Shaping a nanobody against an SOS response-associated peptidase

A surface that mixes acidic side chains, hydrophobic side chains and exposed backbone poses a chemical problem: a binder that covers the nonpolar parts must also compensate the polar groups it takes out of water. The site considered here, on the SOS response-associated peptidase from Alkalibacillus, is such a surface, and the binder is a 123-residue nanobody. All structures and outcomes are computed, with a model's score of the interface standing in for an experiment.

Target sequence: MCGRFTLTVGPDMLAKRFEPDGTIAWEPSYNVAPTQDVIAVVNDGEQNRIGQMSWGLIPSWAKDESMRHNMINARLETADQKPSYKKLLAKRRCLIVADSFYEWMKIDGQKQPVRIYSPDQELFTFAGLWDRWQTEAGEKVTCTILTKEANDDMAEIHHRMPVMLRADQEQEWINFAQQDASDMKDWLYTQKDLPLTYDVVSTYVNNPKHNDPSCIDPVNL

Starting nanobody: QVQLQESGGGLVQAGGSLRLSCTASGRTSILKVTGWFRQAPGKEREFVATVRLLTGRTDYADSVKGRFTISRDNAKNTVYLQMNSLKPEDTAVYYCAAKKIITGRGEEAYDYWGQGTQVTVSS

Predicted structure:
């Protein structure tokens, strides 16, 4: 389960990394939580587009927002078989931009937060799915993060891990011409994982309203 | 930044036991995984065992499962390899290795290496 992450860079870094056509508003965040806005990248068949999406998928056919709290993650293992995800895996893939994510490890009977990041890539992306939901006030664009069973390296932290992409994999994930759900699922399983490490951080991060650099300060147990 | 020093190697008869130690010095707080590799004469270096320093989770090569036990003492920055029921084919130079990342299973993932300690098992 990936339920909290960081994106601590400003718009200039996002532009340099993803080369967007438009202006993007983003305030650095040390504690991005479900239902908050996230930075996402899609390809529309002509170019990449970067913008904000609301985290917690509301499918286009939904009657209300009630499902979103259970749709912050989608399981890659079954996404090509689930009605909620199959068409999105085929046609509405996105990159969700981050520089680290949190997990809570059980250590000595206590849940201890750790911040997981890659020494190879300051910015990385989660493989995500997105949809549009129509309301009387306009459309709402929402997303979910794909997850998979943790590999042996991550299993000490948590039994699930987000599907993460290297920079050289990102364009193929959002390639508009690729529209087969099973092919995209299989493609993800053939990609090598990012190198990862972690810092143990204080439980200060547990409260999602805490959004300052002390959330990522390493601590010793 | 980090130095690793092995100790405890030597000569032992088949069926005997030996305990290797690996003590880390320097910036040891950056280490995530410590383990042992071994290289017999004329052979490629091979994985023996690892321990995850925060959790104590271990992993072993099939050839040593049930006979070798890896453990850590974080207060002493030391990792131990208890080797029981030793066989002549366990004869090798044993290297302590440590890495700053949690990912990667091959030698290339390991940042720091000791000089090695000789273990010789006589028949």

Numbering is sequential along each chain, not by an antibody scheme. Every change is in the binder, and each mutant is made from and compared with the incumbent, the best design so far.

The mutant R52K+T103P is far inferior to the starting design by the score. In CDR2, Arg52 forms salt bridges with target Asp153 and Glu156, while Thr103 in CDR3 hydrogen-bonds to the backbone of target Leu196. Lysine has less reach than arginine and proline lacks a hydroxyl, so either could be responsible, but the mutant has no reliable modelled position.

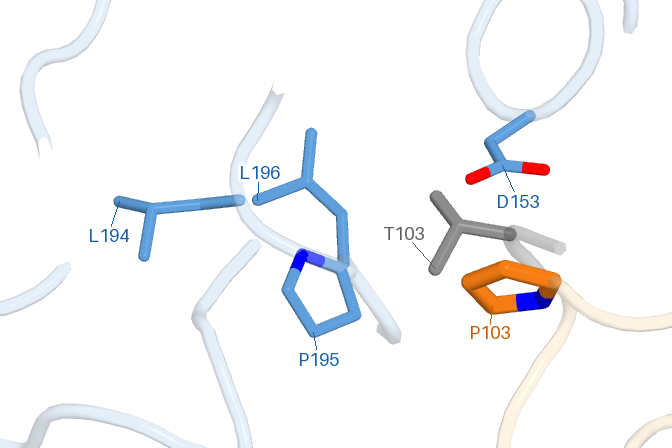
T103P beside target Asp153, Pro195 and Leu196, with the old side chain gray, the new one orange and target residues blue. These views use one predicted model apiece and draw its polar contacts as dashes; the description keeps to bonds found in a majority of the models.

For R57E+I102L, predicted affinity is much lower. Binder Arg57 only grazes target Asp152 and Glu156, whereas Ile102 rests against target Leu196 and Tyr198 and pairs its backbone with that of Leu196. The mutant cannot be placed with confidence. Charge repulsion and altered side-chain branching are both plausible causes.

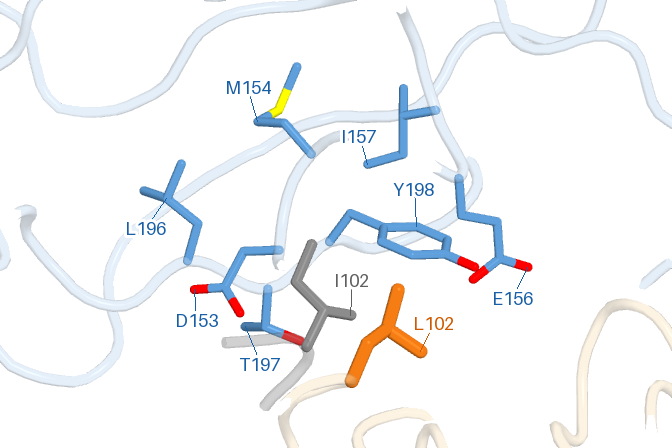
I102L among target Met154, Ile157, Leu196 and Tyr198.

L54R+R57E is computed to be strongly unfavorable. Binder Leu54 lies against target Met105, Ile107 and Tyr198, a nonpolar setting that probably suits arginine poorly. No dependable complex emerges, and with R57E also present, the loss cannot be assigned to either change.

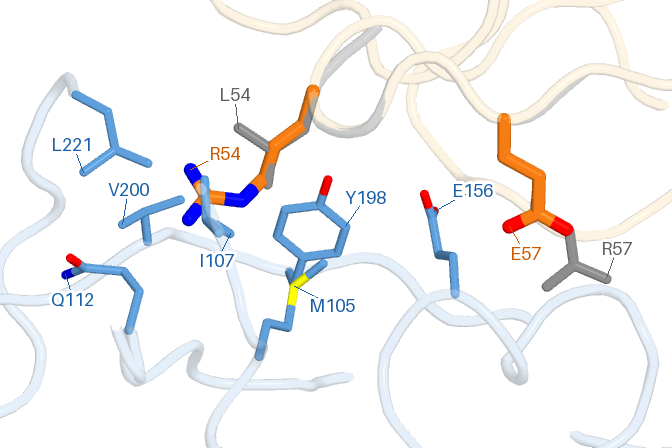
L54R+R57E laid onto the incumbent's pose, near target Met105, Ile107, Glu156 and Tyr198.

With K32R, the modelled interaction gets stronger. Lys32 in CDR1 touches target Tyr198 and hydrogen-bonds to its backbone. Arginine keeps that bond and adds a salt bridge to target Asp199, probably because its broad guanidinium group can serve both partners. Elsewhere, binder Arg57 gains a hydrogen bond to the backbone of target Asp152, while Arg52 loses its salt bridge to target Asp153. K32R is carried forward.

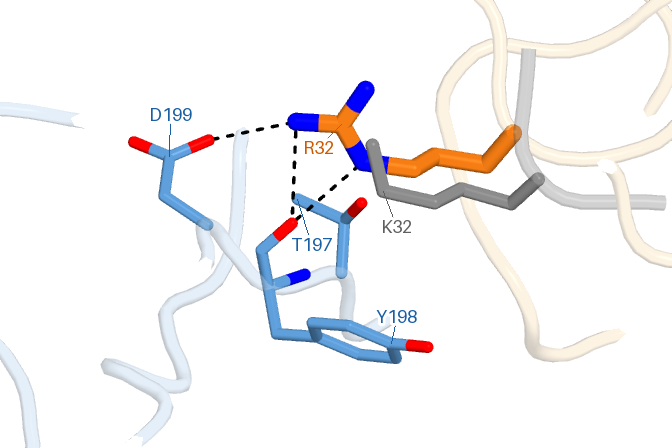
K32R beside target Thr197, Tyr198 and Asp199.

I101K+G104A is expected to be a much weaker binder than this new incumbent. Ile101 covers target Pro119, Leu196 and Thr197, and the backbone of Gly104 hydrogen-bonds to target Asp153. Lysine may bring charge into a largely nonpolar contact, although the mutant's placement is uncertain and the alanine's effect is not isolated.

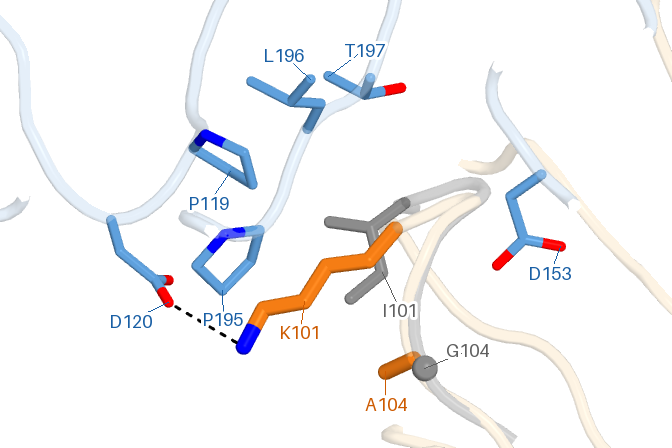
I101K+G104A with target Pro119, Asp153, Leu196 and Thr197.

Predicted affinity falls steeply with I102V+G104I. Binder Ile102 now touches target Met154 and Tyr198, which the shorter valine may fail to reach. Isoleucine at 104 may also restrict the backbone that bonds to target Asp153. Without a trustworthy model of the complex, both remain conjectures.

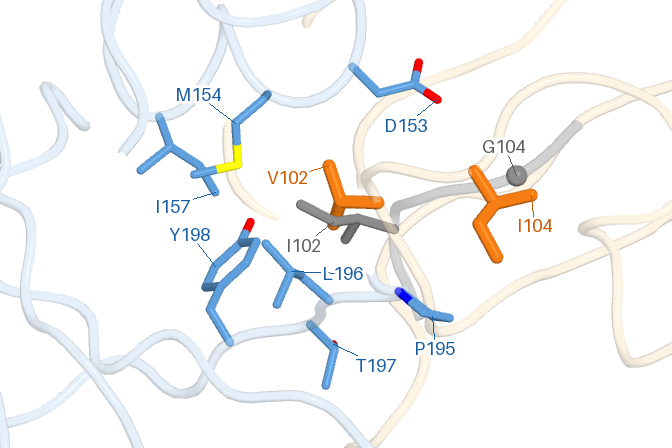
I102V+G104I near target Asp153, Met154, Pro195 and Tyr198.

T103F is far inferior by the score. Threonine fits against target Asp153 and Leu196 and hydrogen-bonds to the Leu196 backbone. The phenylalanine mutant finds no convincing position, which suggests that this spot needs the hydroxyl, the small size, or both.

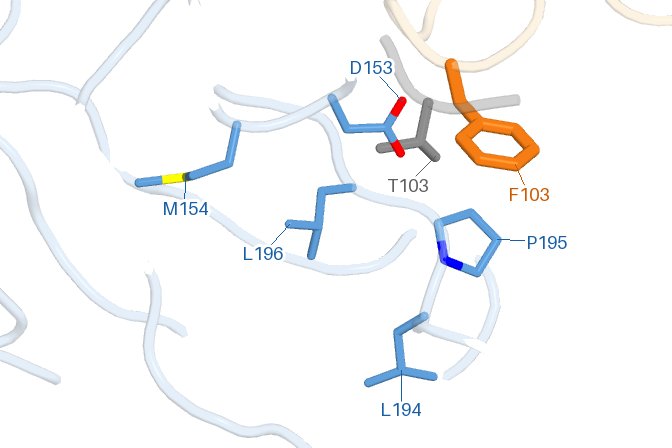
T103F beside target Asp153, Pro195 and Leu196.

K100T+I102F is computed to be favorable. Binder residue 100 bonds to target Thr197 through its backbone, whether it is lysine or threonine. Phe102 keeps the backbone pairing with target Leu196 and the contacts with Met154 and Tyr198, and it also meets target Ile116, Asp153, Ile157 and Thr197. Better filling of a mostly hydrophobic pocket is the likely explanation, though neither change is tested alone. Both join the incumbent.

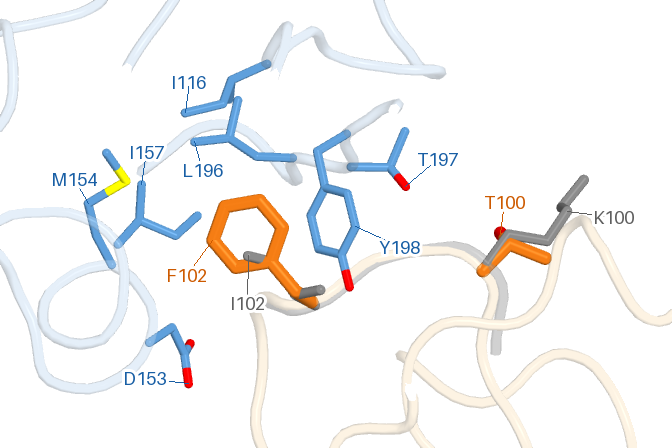
K100T+I102F with target Ile116, Met154, Ile157, Thr197 and Tyr198.

The mutant T34V+T55R is superior by the score. Binder residue 34 makes no persistent target contact before or after. Thr55 touches and hydrogen-bonds to target Glu156, whereas the longer Arg55 lies along target Met105 and Glu156 and bonds to the backbones of Lys106 and Glu156. Neighboring binder Leu54 shifts from target Ile107 and Val200 toward Glu156 and Ile157. Arginine's reach may explain the gain, but an indirect contribution from valine is possible. Both changes are kept.

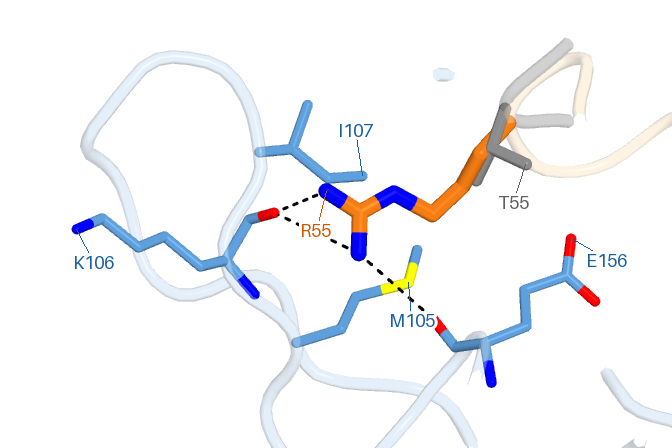
T55R beside target Met105, Lys106, Ile107 and Glu156.

With L54Y+F102Y, the modelled interaction gets much weaker. Binder Leu54 and Phe102 both lean on target Ile157 and Tyr198, in largely nonpolar surroundings. Tyrosine may be too bulky at 54 or bury an unpaired hydroxyl at 102, and the predicted complex is too uncertain to distinguish these.

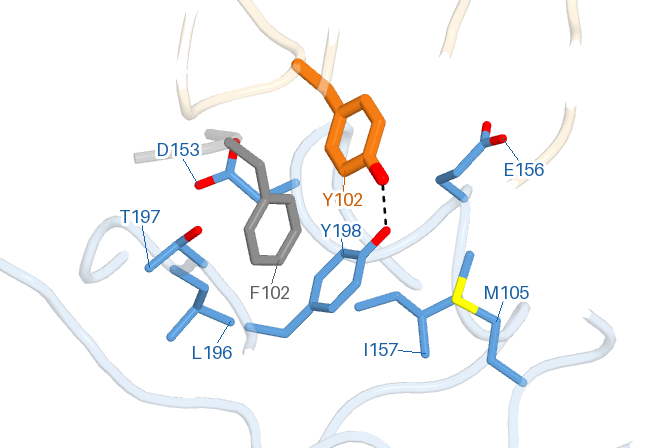
F102Y among target Asp153, Ile157, Leu196 and Tyr198.

G104Q leaves predicted affinity about the same. The backbone hydrogen bond to target Asp153 survives, and glutamine adds a contact with target Pro195 to no evident benefit. Glycine is thus not essential here, so the earlier losses involving alanine and isoleucine may reflect their companion changes or their particular shapes. The incumbent retains Gly104.

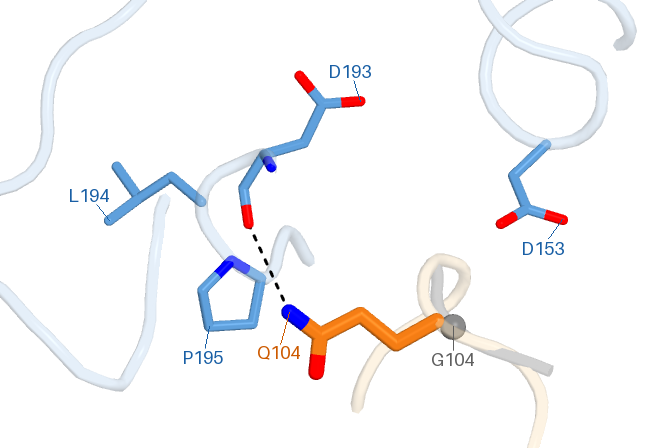
G104Q near target Asp153 and Pro195.

R32I is expected to be a weaker binder. Isoleucine still touches target Tyr198, but it gives up the salt bridge to target Asp199 and the hydrogen bonds to Thr197 and the Tyr198 backbone. Together with the result for lysine, this suggests that the position rewards arginine's polar network more than packing alone. Arg32 stays.

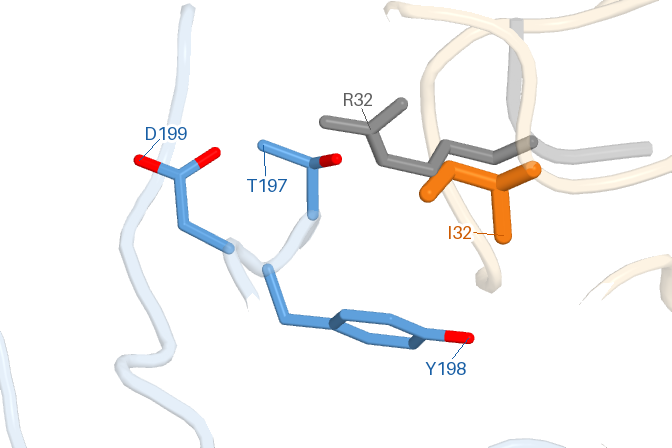
R32I beside target Thr197, Tyr198 and Asp199.

R105E is computed to be roughly neutral. Binder Arg105 forms salt bridges with target Asp152 and Asp153, and glutamate makes no lasting target contact. The lost contacts do not explain so little change, though exposed ion pairs often contribute little because water competes for them. The incumbent is unchanged.

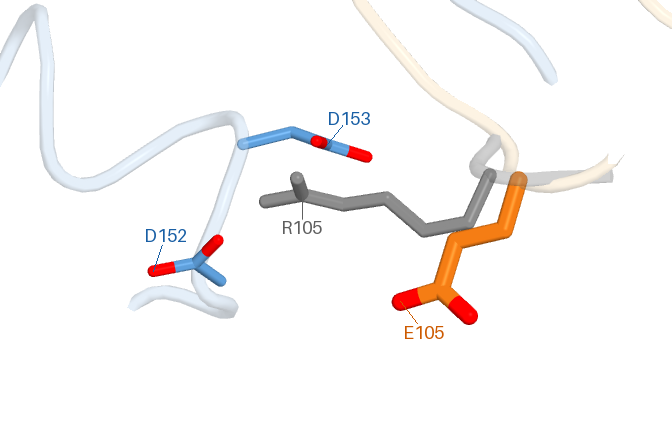
R105E near target Asp152 and Asp153.

For L54Q, predicted affinity is far lower. Leucine contacts target Met105, Glu156, Ile157 and Tyr198. Of these, glutamine retains only Tyr198, touching it and hydrogen-bonding to its backbone. Because the side chains are similar in size, the loss points to a need for nonpolar character.

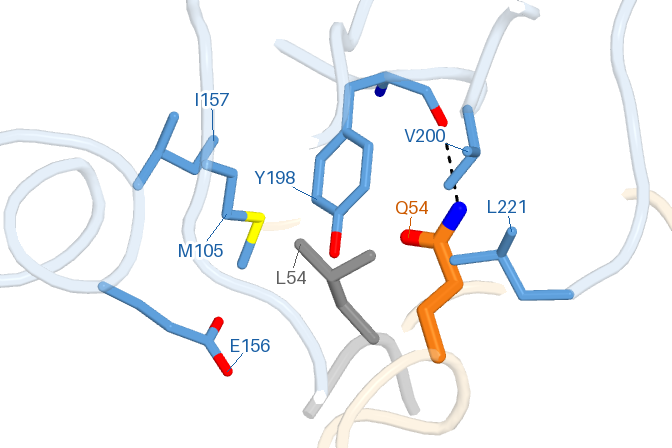
L54Q among target Met105, Glu156, Ile157 and Tyr198.

L54G+R105K is strongly unfavorable in the computation. Binder Lys105 preserves the salt bridges to target Asp152 and Asp153, but Gly54 scarcely reaches target Glu156 and Tyr198, and binder Arg32 loses its hydrogen bond to target Thr197. Since binder position 105 tolerates even charge reversal, removal of the leucine side chain is the probable cause.

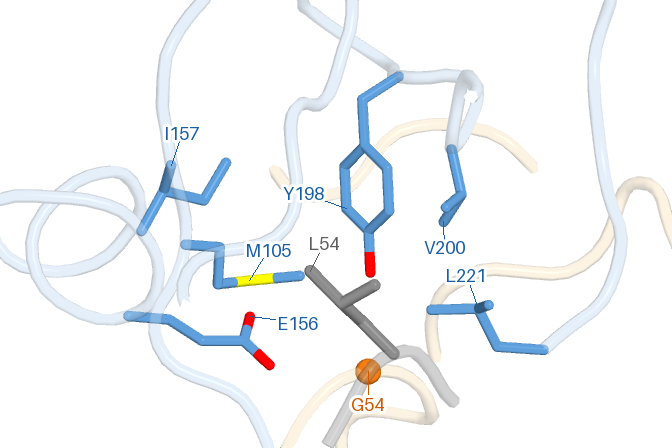
L54G with target Met105, Glu156, Ile157 and Tyr198.

The best design overall is K32R+T34V+T55R+K100T+I102F. It is far superior to the start by the score, and its interface is predicted with confidence.

Final nanobody: QVQLQESGGGLVQAGGSLRLSCTASGRTSILRVVGWFRQAPGKEREFVATVRLLRGRTDYADSVKGRFTISRDNAKNTVYLQMNSLKPEDTAVYYCAAKTIFTGRGEEAYDYWGQGTQVTVSS

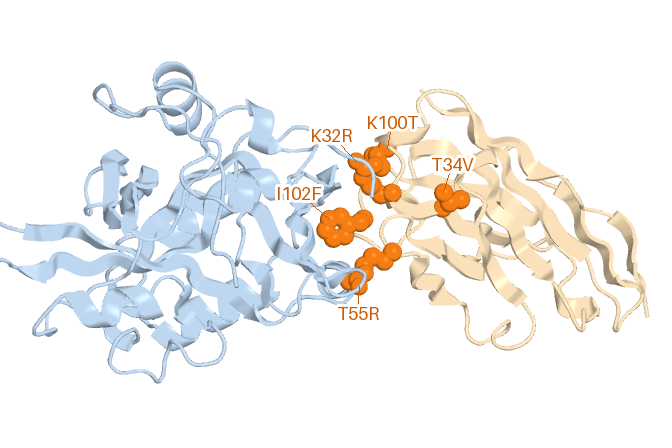
The whole final complex, with the target pale blue, the binder pale orange and side chains that differ from the start as orange spheres.

The predictions favor a binder that combines hydrophobic packing around target Ile157 and Tyr198 with hydrogen bonds along the target segment from Leu196 to Tyr198. Binder Leu54 and Phe102 supply the packing, while the small, hydroxyl-bearing Thr103 and the backbones of residues 100 and 102 supply hydrogen bonds. Arginine is preferred at binder position 32, where it reaches target Asp199, and appears to suit position 55, where it reaches the backbones of target Lys106 and Glu156. Binder Arg52 and Arg57 face the acidic patch and Ile101 covers target Pro119, although none of these is tested alone.

The clearest things to avoid are a polar side chain at binder position 54, a bulky aromatic at 103 and a purely nonpolar residue at 32. Every mutant that replaces Leu54 or puts glutamate at 57 is predicted to bind much more weakly. Binder positions 104 and 105 offer more freedom, accepting glutamine and glutamate respectively with little computed effect.